# Fitting a minibinder to an arginine-rich face of zeta toxin

This site on bacterial zeta toxin poses a mixed chemical problem. Long, positively charged arginines lie among leucines and a proline, beside a loop that offers hydroxyl and backbone groups. A partner, here an 86-residue minibinder, has to cover the nonpolar surface while compensating polar groups for the water they lose.

Target sequence: MTEPLSPMADPPLLLILGGPNGAGKSTAASALLPDDLPFVNADEIAKTLPGYPSRGADLEAGRLVLIRLDELERMRASFAIETTLAGRSLAPRVERLRGQGYLVRLIFIWVPSPELSVQRVAVRVRSGGHAIPEATIRRRFQAGLRNLFGLYQPIVDRWEVFENATAAGLDIIAGGHAGGRTVVYRPELWRQVVEGGR

Starting binder sequence: GLDYSTVTLDKLMEYMRKQGDYEAVELIRKVKENKNDADKIIDLLVELFRAFPGKYDDPVELALGNMFGYDAGDDFFEEAKEKLAQ

The two are predicted to dock like this:
């Protein structure tokens, strides 16, 4: 083993993979994340639990996610998490980890309408996935996009917004760094993203 | 005050007790007792928000996320707020 942890070591990475249900976040993770980066995903944990699919398995998976995050943080490990960003409760943990020296990157997978999000979840449910009420999908869609701009973008070091285009895979729309200017690659799509986050 | 990055239902109950809000303590205790019963949790949160409008919203939302995970915990909070508004 080379050295004790020191200021010369690369900082640990927290990667937040955000976006509404049905955005294709798991596909994006396969394309973007290093193979050896731990990826904490409540849906994957729930599938391993007795009684899945059920709300009970989903609740237990959420609790197990929190235990896993605490373990990774104690080790100062780099890791990725998947979330809709629809809630506010993750933000204080993100701020704390960044203050403790984590480099924080946010990747948001944008879906152009809540109807498409609902449609894609319905396809997944027919393939054996857990059902999500349409009202929940729609609330998470709007809240997550609003929180991207109003809550999460200001507390990360680097952020990017992608569309998961059917034929071309991931297509970057815009990105930025803390304190920097927004770089816009797809102005017409970016306008739609911004309007949706109001 | 409460450290919002680590607040749990237990820490929230301790804070509520210090405020003298014993009804709030009892409601959160019942949330803990019913941790696998989503409908009961939502109804208890509605009672809390009705009895203490606006007072505990932030620490409750954060404690739910820190106890049930960031999607499910926030769902309880939002579902309770929606039911309260009906």
């Amino acid at each position: 083993m080379t050295e004790p942890l020191s200021p010369m070591a690369d900082p640990p990475l927290l990667l937040i993979l955000g976006g509404p249900n049905g955005a294709g976040k798991s596909t994006a993770a396969s394309a973007l994340l290093p193979d050896d980066l731990p990826f904490v995903n409540a849906d994957e944990i729930a599938k391993t639990l007795p009684g899945y699919p059920s709300r009970g398995a989903d609740l237990e998976a959420g609790r197990l996610v929190l235990i896993r995050l605490d373990e990774l943080e104690r080790m100062r490990a780099s890791f990725a998490i998947e979330t809709t960003l629809a809630g506010r409760s993750l933000a204080p943990r993100v701020e704390r980890l960044r203050g403790q020296g984590y480099l924080v990157r946010l990747i948001f997978i944008w879906v152009p309408s809540p109807e498409l999000s609902v449609q894609r979840v319905a396809v997944r449910v027919r393939s054996g996935g857990h059902a999500i009420p349409e009202a929940t999908i729609r609330r998470r869609f709007q809240a997550g996009l609003r929180n991207l701009f109003g809550l999460y973008q200001p507390i990360v070091d680097r952020w990017e917004v992608f569309e998961n285009a059917t034929a071309a895979g991931l297509d970057i729309i815009a990105g930025g760094h803390a304190g920097g200017r927004t770089v816009v690659y797809r102005p017409e799509l970016w306008r739609q993203v911004v309007e949706g986050g109001r | 005050g409460l450290d919002y990055s680590t607040v749990t239902l237990d820490k929230l109950m301790e804070y509520m007790r210090k405020q003298g809000d014993y009804e709030a303590v009892e409601l959160i205790r019942k949330v803990k007792e019913n941790k696998n019963d989503a409908d009961k949790i939502i109804d208890l949160l509605v009672e809390l928000f009705r009895a203490f409008p606006g007072k505990y919203d932030d620490p409750v939302e954060l404690a739910l996320g820190n106890m049930f995970g960031y999607d499910a915990g926030d769902d309880f909070f939002e579902e309770a707020k929606e039911k309260l508004a009906q």

All structures and outcomes here come from computation, with no laboratory measurement behind them. Each candidate is built on the template, meaning the best design so far, and compared with it. Changes are always to the binder.

## The target's loop and the arginines around it

The first candidate changes L to H at position 62, in helix 4, where the leucine rests against target S89 and P92. Binding is expected to increase relative to the template. Histidine keeps both neighbours, so the contacts alone do not explain the gain, though a polar ring may suit the serine's surroundings better. H62 joins the template.

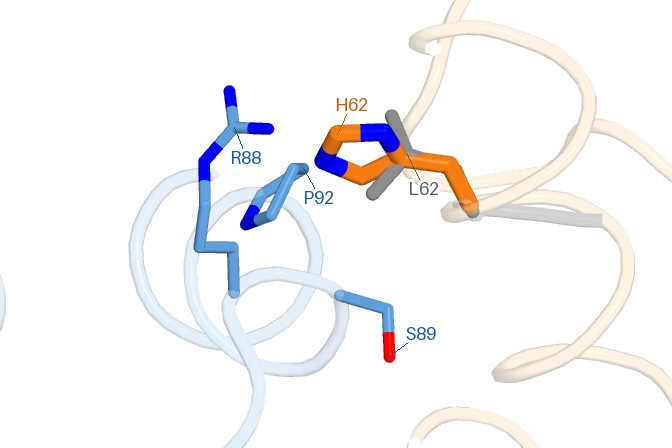
L to H at position 62 near target R88, S89 and P92, with the old side chain gray, the new one orange and target residues blue. Each close-up shows one of several predicted models, with close polar atoms joined by dashes; only those that persist from model to model count as bonds in the text.

The next candidate pairs S to E at position 5 with G to D at position 65. Binder S5, in a loop, touches target P92 and hydrogen-bonds to R96, while binder G65, in helix 4, only grazes target L66 and S89. The pair is predicted to bind far more loosely than the template. Binder E5 forms a salt bridge with target R96, and binder D65 and H62 hydrogen-bond to target S89, but binder Y4 and H62 both leave target P92. The new polar bonds may not repay that lost packing and the cost of burying a charge.

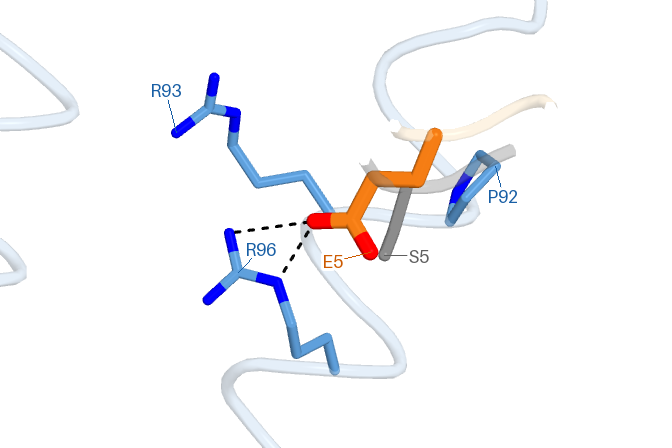
S to E at position 5, with target P92, R93 and R96.

E to K at position 61 and E to R at position 79 reverse two charges, in helices 4 and 5, that form salt bridges with target R88 and R55 respectively. Relative to the template, this makes a poorer predicted binder. Binder K61 sits near the like charge of target R88, and binder R79 finds no steady partner. Repulsion plausibly contributes, even though binder D39 takes over the bridge to target R55.

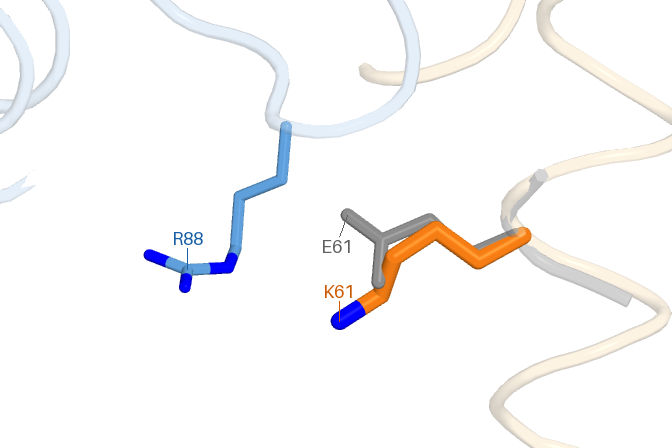
E to K at position 61, with target R88.

Y to L at position 4 comes with S to Q at position 5. Both original loop residues lie against target P92, and the serine also hydrogen-bonds to target R96. With these changes, the modelled binder grips the target less well. Leucine hardly reaches the proline, and glutamine keeps the serine's neighbours without its hydrogen bond. Either loss could be responsible.

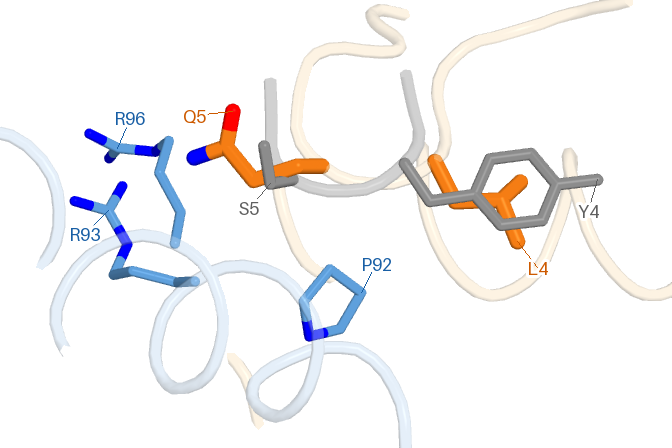
Y to L at position 4 and S to Q at position 5, with target P92, R93 and R96.

E to Q at position 82 neutralizes a helix 5 residue that only brushes target R139. Once it is introduced, the computed interaction persists essentially unaltered. Glutamine makes no lasting target contact, suggesting that this position is too peripheral for its charge to matter much.

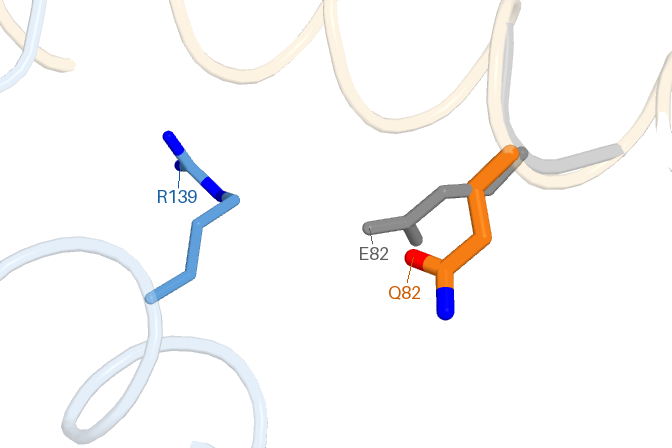
E to Q at position 82, with target R139.

E to Y at position 61 replaces the glutamate that bridges to target R88. If this change were made, predicted binding would be about the same. Tyrosine lies against target R88 and S89 and hydrogen-bonds to the R88 backbone, while binder Y70 loses its packing against target R93. The new contacts apparently compensate, so position 61 need not be acidic.

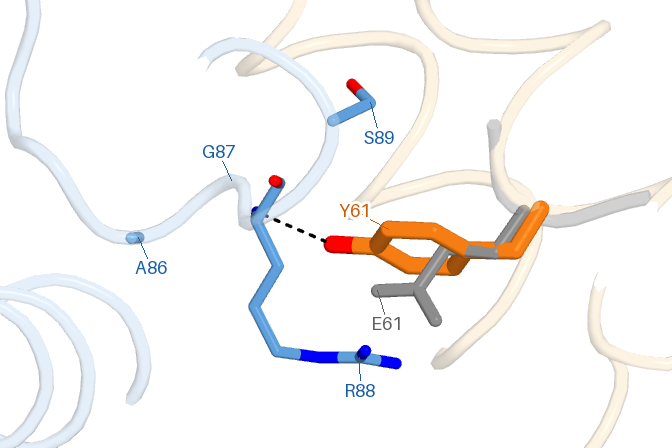
E to Y at position 61, with target A86, G87, R88 and S89.

Another candidate combines E to Y at position 61 with D to E at position 74. Besides the partner of target R88, this replaces a helix 5 aspartate that touches target G87 and bridges to R139. Binding is expected to stay level with the template. The tyrosine behaves as before, and binder E74 touches target A86 and G87 but drops the bridge. Binder E79 picks up target R139, perhaps balancing the exchange. The template still carries only the change at position 62.

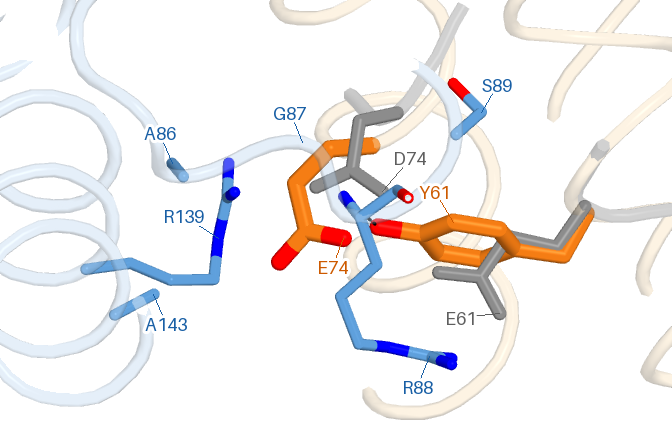
E to Y at position 61 and D to E at position 74, with target A86 through S89 and R139.

## Binder helices 4 and 5 and a nearby loop

N to W at position 36 accompanies N to W at position 66. Binder N36, in a loop, hydrogen-bonds to target R63, and binder N66, in helix 4, skims target L66 and S89. The prediction is a far looser complex than the template's. Binder W36 meets target E60 instead, binder W66 leans on target R93, and binder S5 loses its hydrogen bond to target R96. The bulky rings seem to be poor substitutes for the lost bonds.

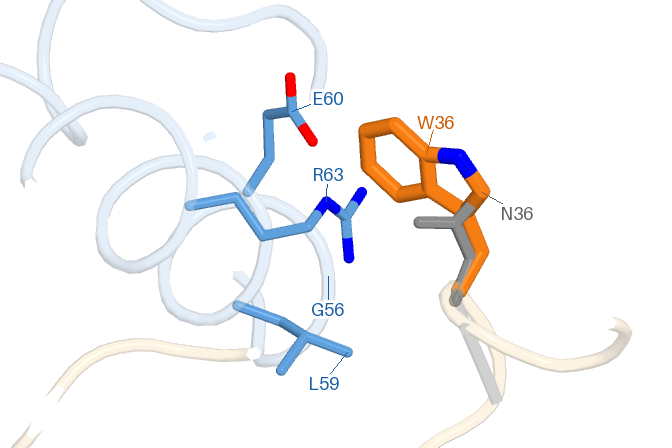
N to W at position 36, with target G56, L59, E60 and R63.

E to D at position 61 shortens the partner of target R88, while D to P at position 75 replaces a helix 5 residue that bridges to target R139 and R140. Together they make a much poorer predicted binder than the template. Binder D61 keeps its salt bridge, but the proline makes none, and binder Y70 shifts, losing target L66, S89 and its hydrogen bond to R93. Proline lacks both a charge and a backbone NH, so it may distort the helix as well as abandon the arginines.

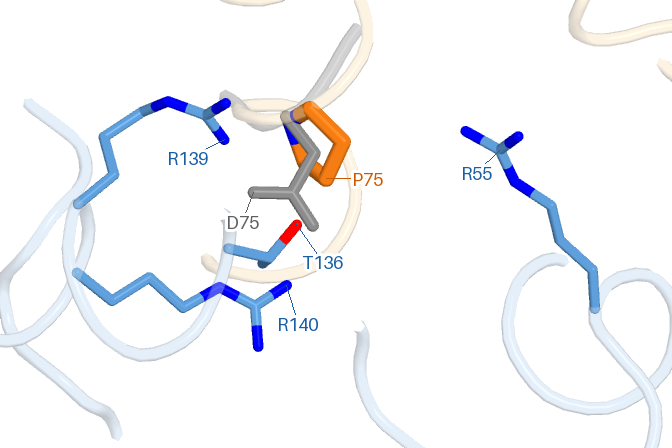
D to P at position 75, with target R55, T136, R139 and R140.

N to W at position 66 now appears with E to Y at position 79. The asparagine has little target contact, and the glutamate bridges to target R55. With this pair, the computed grip is much worse. Binder Y79 hydrogen-bonds to target T136, leaving target R55 to binder D39. Again binder W66 meets target R93, and binder S5 loses its bond to target R96. The repetition casts suspicion on the tryptophan, though it is never tested alone.

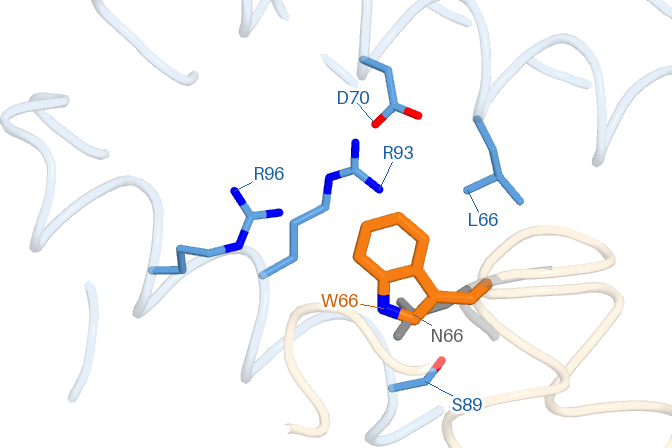
N to W at position 66, with target L66, S89, R93 and R96.

M to H at position 67 alters a helix 4 residue at the fringe of target R63 and L66. Once histidine is in place, the modelled interaction holds steady. Its contacts are just as faint, which probably explains the indifference.

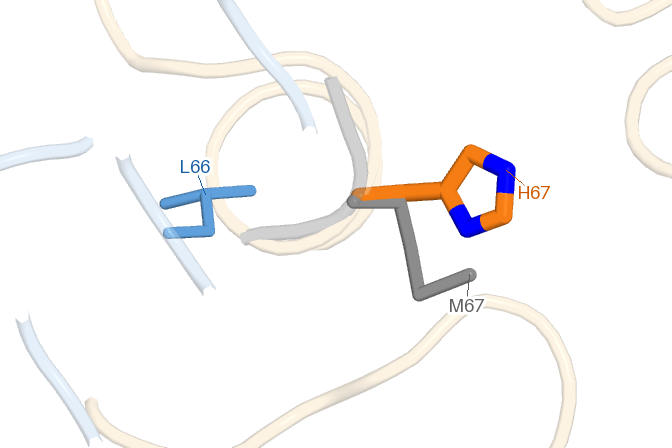
M to H at position 67, with target L66.

G to Y at position 65 is paired with D to W at position 71. The glycine scarcely meets target L66 and S89, while the aspartate, in helix 5, hydrogen-bonds to target T83 and T84. If both were made, predicted binding would be severely compromised. Binder Y65 touches target S89, binder W71 trades the threonine bonds for contact with target A42, and binder Y70 leaves target L66. Crowding and lost hydrogen bonds are both plausible causes.

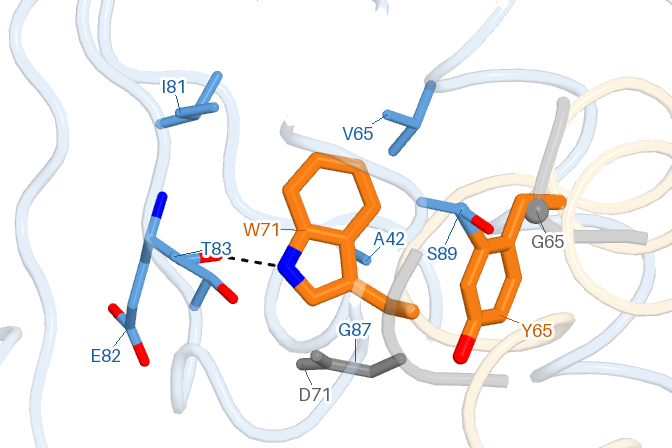
G to Y at position 65 and D to W at position 71, with target residues including A42, T83 and S89.

## Along the target helix from R55 to L69

A to I at position 38 comes with M to F at position 67. The alanine, in helix 3, touches target R55, and the methionine grazes target R63 and L66. Binding is expected to increase over the template. Isoleucine reaches target L59 as well as R55, while phenylalanine remains marginal. Added nonpolar contact may outweigh the polar bonds lost from binder K35, D71 and E79 to target R63, T83 and R55 respectively. Neither change is isolated, and both enter the template.

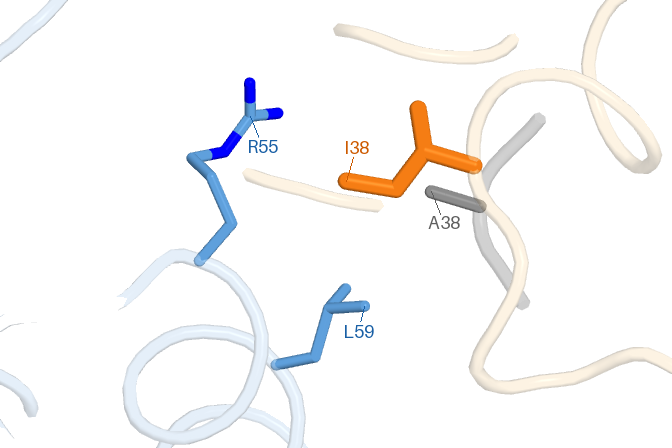
A to I at position 38, with target R55 and L59.

In helix 5, F to L at position 76 and E to Q at position 78 replace residues lying against target L59 and R139 respectively. This candidate is predicted to bind more tightly than the template. Both new residues keep those partners. Elsewhere, binder F67 settles against target R63, binder F68 meets target L59, and the backbone of binder K35 regains its hydrogen bond to target R63. The pair may let the neighbouring surface seat more closely, and both are carried forward.

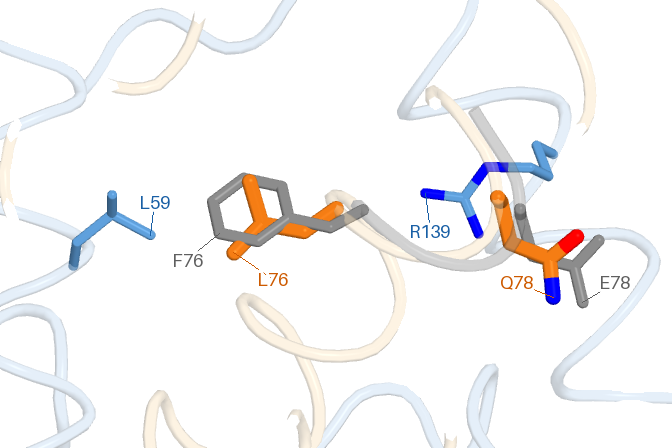
F to L at position 76 and E to Q at position 78, with target L59 and R139.

K to Y at position 35 changes a loop residue that touches target R63 and bonds to it through its own backbone. Relative to the template, the result is an equivalent predicted binder. Tyrosine keeps the contact without the hydrogen bond, suggesting that the bond is dispensable or that the ring makes up for it.

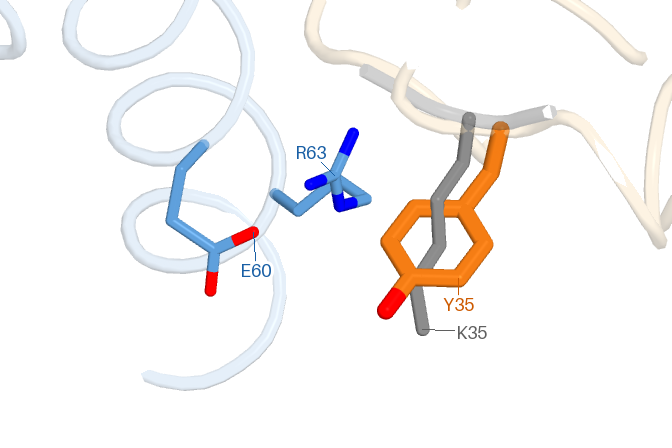
K to Y at position 35, with target E60 and R63.

F to A at position 68 and A to L at position 72 move bulk from helix 4 to helix 5. The phenylalanine rests on target L59, which the alanine only just reaches. With both changes, the modelled grip is about the same. Binder L72 now covers target D58 and L59, and binder D39 bridges to target R55. These gains may offset the missing ring and the packing lost by binder F67 and L76. The template stays as it is.

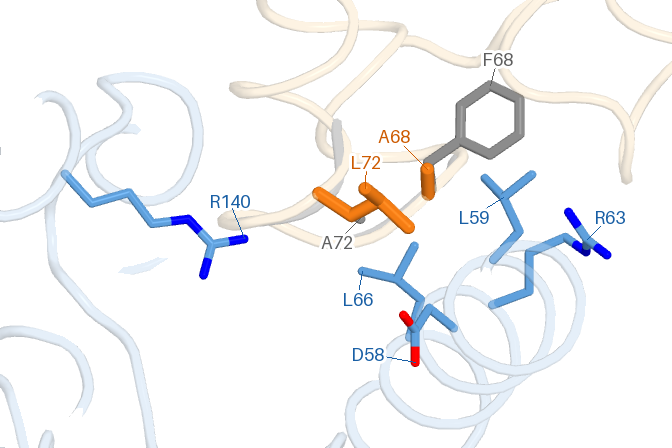
F to A at position 68 and A to L at position 72, with target D58, L59, R63 and L66.

K to E at position 35 is combined with Y to K at position 70. Binder K35 contacts target R63, while binder Y70, in helix 5, nestles among target L66, S89, L90 and R93 and hydrogen-bonds to that last residue. Once these changes are introduced, the predicted interaction weakens greatly. Binder E35 still touches target R63, but binder K70 retains only target L90, and binder F67 and D71 lose contacts with target R63 and T84. Lysine seems ill suited to a leucine-lined spot beside an arginine, although the glutamate may share the blame.

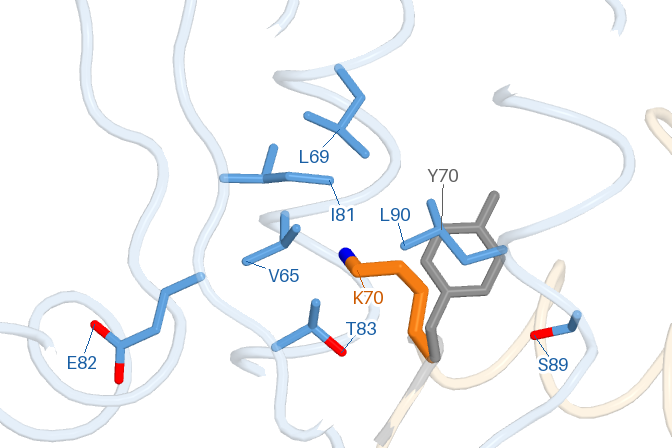
Y to K at position 70, with target residues including V65, L69, S89 and L90.

## The whole interface

The best design is the template carrying A to I at position 38, L to H at position 62, M to F at position 67, F to L at position 76 and E to Q at position 78. It is predicted to bind far better than the start, and its interface is modelled with confidence.

Final binder sequence: GLDYSTVTLDKLMEYMRKQGDYEAVELIRKVKENKNDIDKIIDLLVELFRAFPGKYDDPVEHALGNFFGYDAGDDLFQEAKEKLAQ

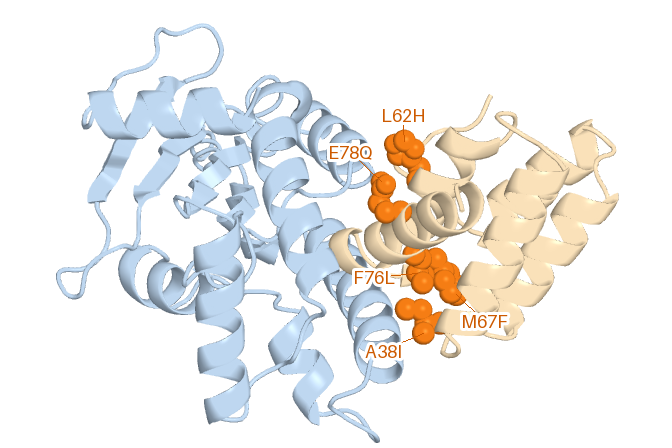
The final complex, with the target pale blue, the binder pale orange and side chains that differ from the start as orange spheres.

The predictions favor a binder whose helix 5 supplies a tyrosine at 70 between target L66 and L90, an aspartate at 71 for target T83 and T84, and an acid at 75 for target R139 and R140. They favor nonpolar cover for target L59, here from binder I38, F68 and L76, and histidine at 62 beside target S89 and P92. In the loops, they favor keeping binder Y4 against target P92, with small hydrogen-bonding residues at 5 and 36 for target R96 and R63. Apart from the histidine, these preferences are inferred from paired changes.

Binder positions 35, 61, 67 and 82 each accept a substitution with little predicted effect, so not every arginine needs an acid opposite it. The predictions disfavor combinations that put positive charges opposite arginines, aspartate or tyrosine in place of binder G65, tryptophan at 36, 66 or 71, or proline at 75.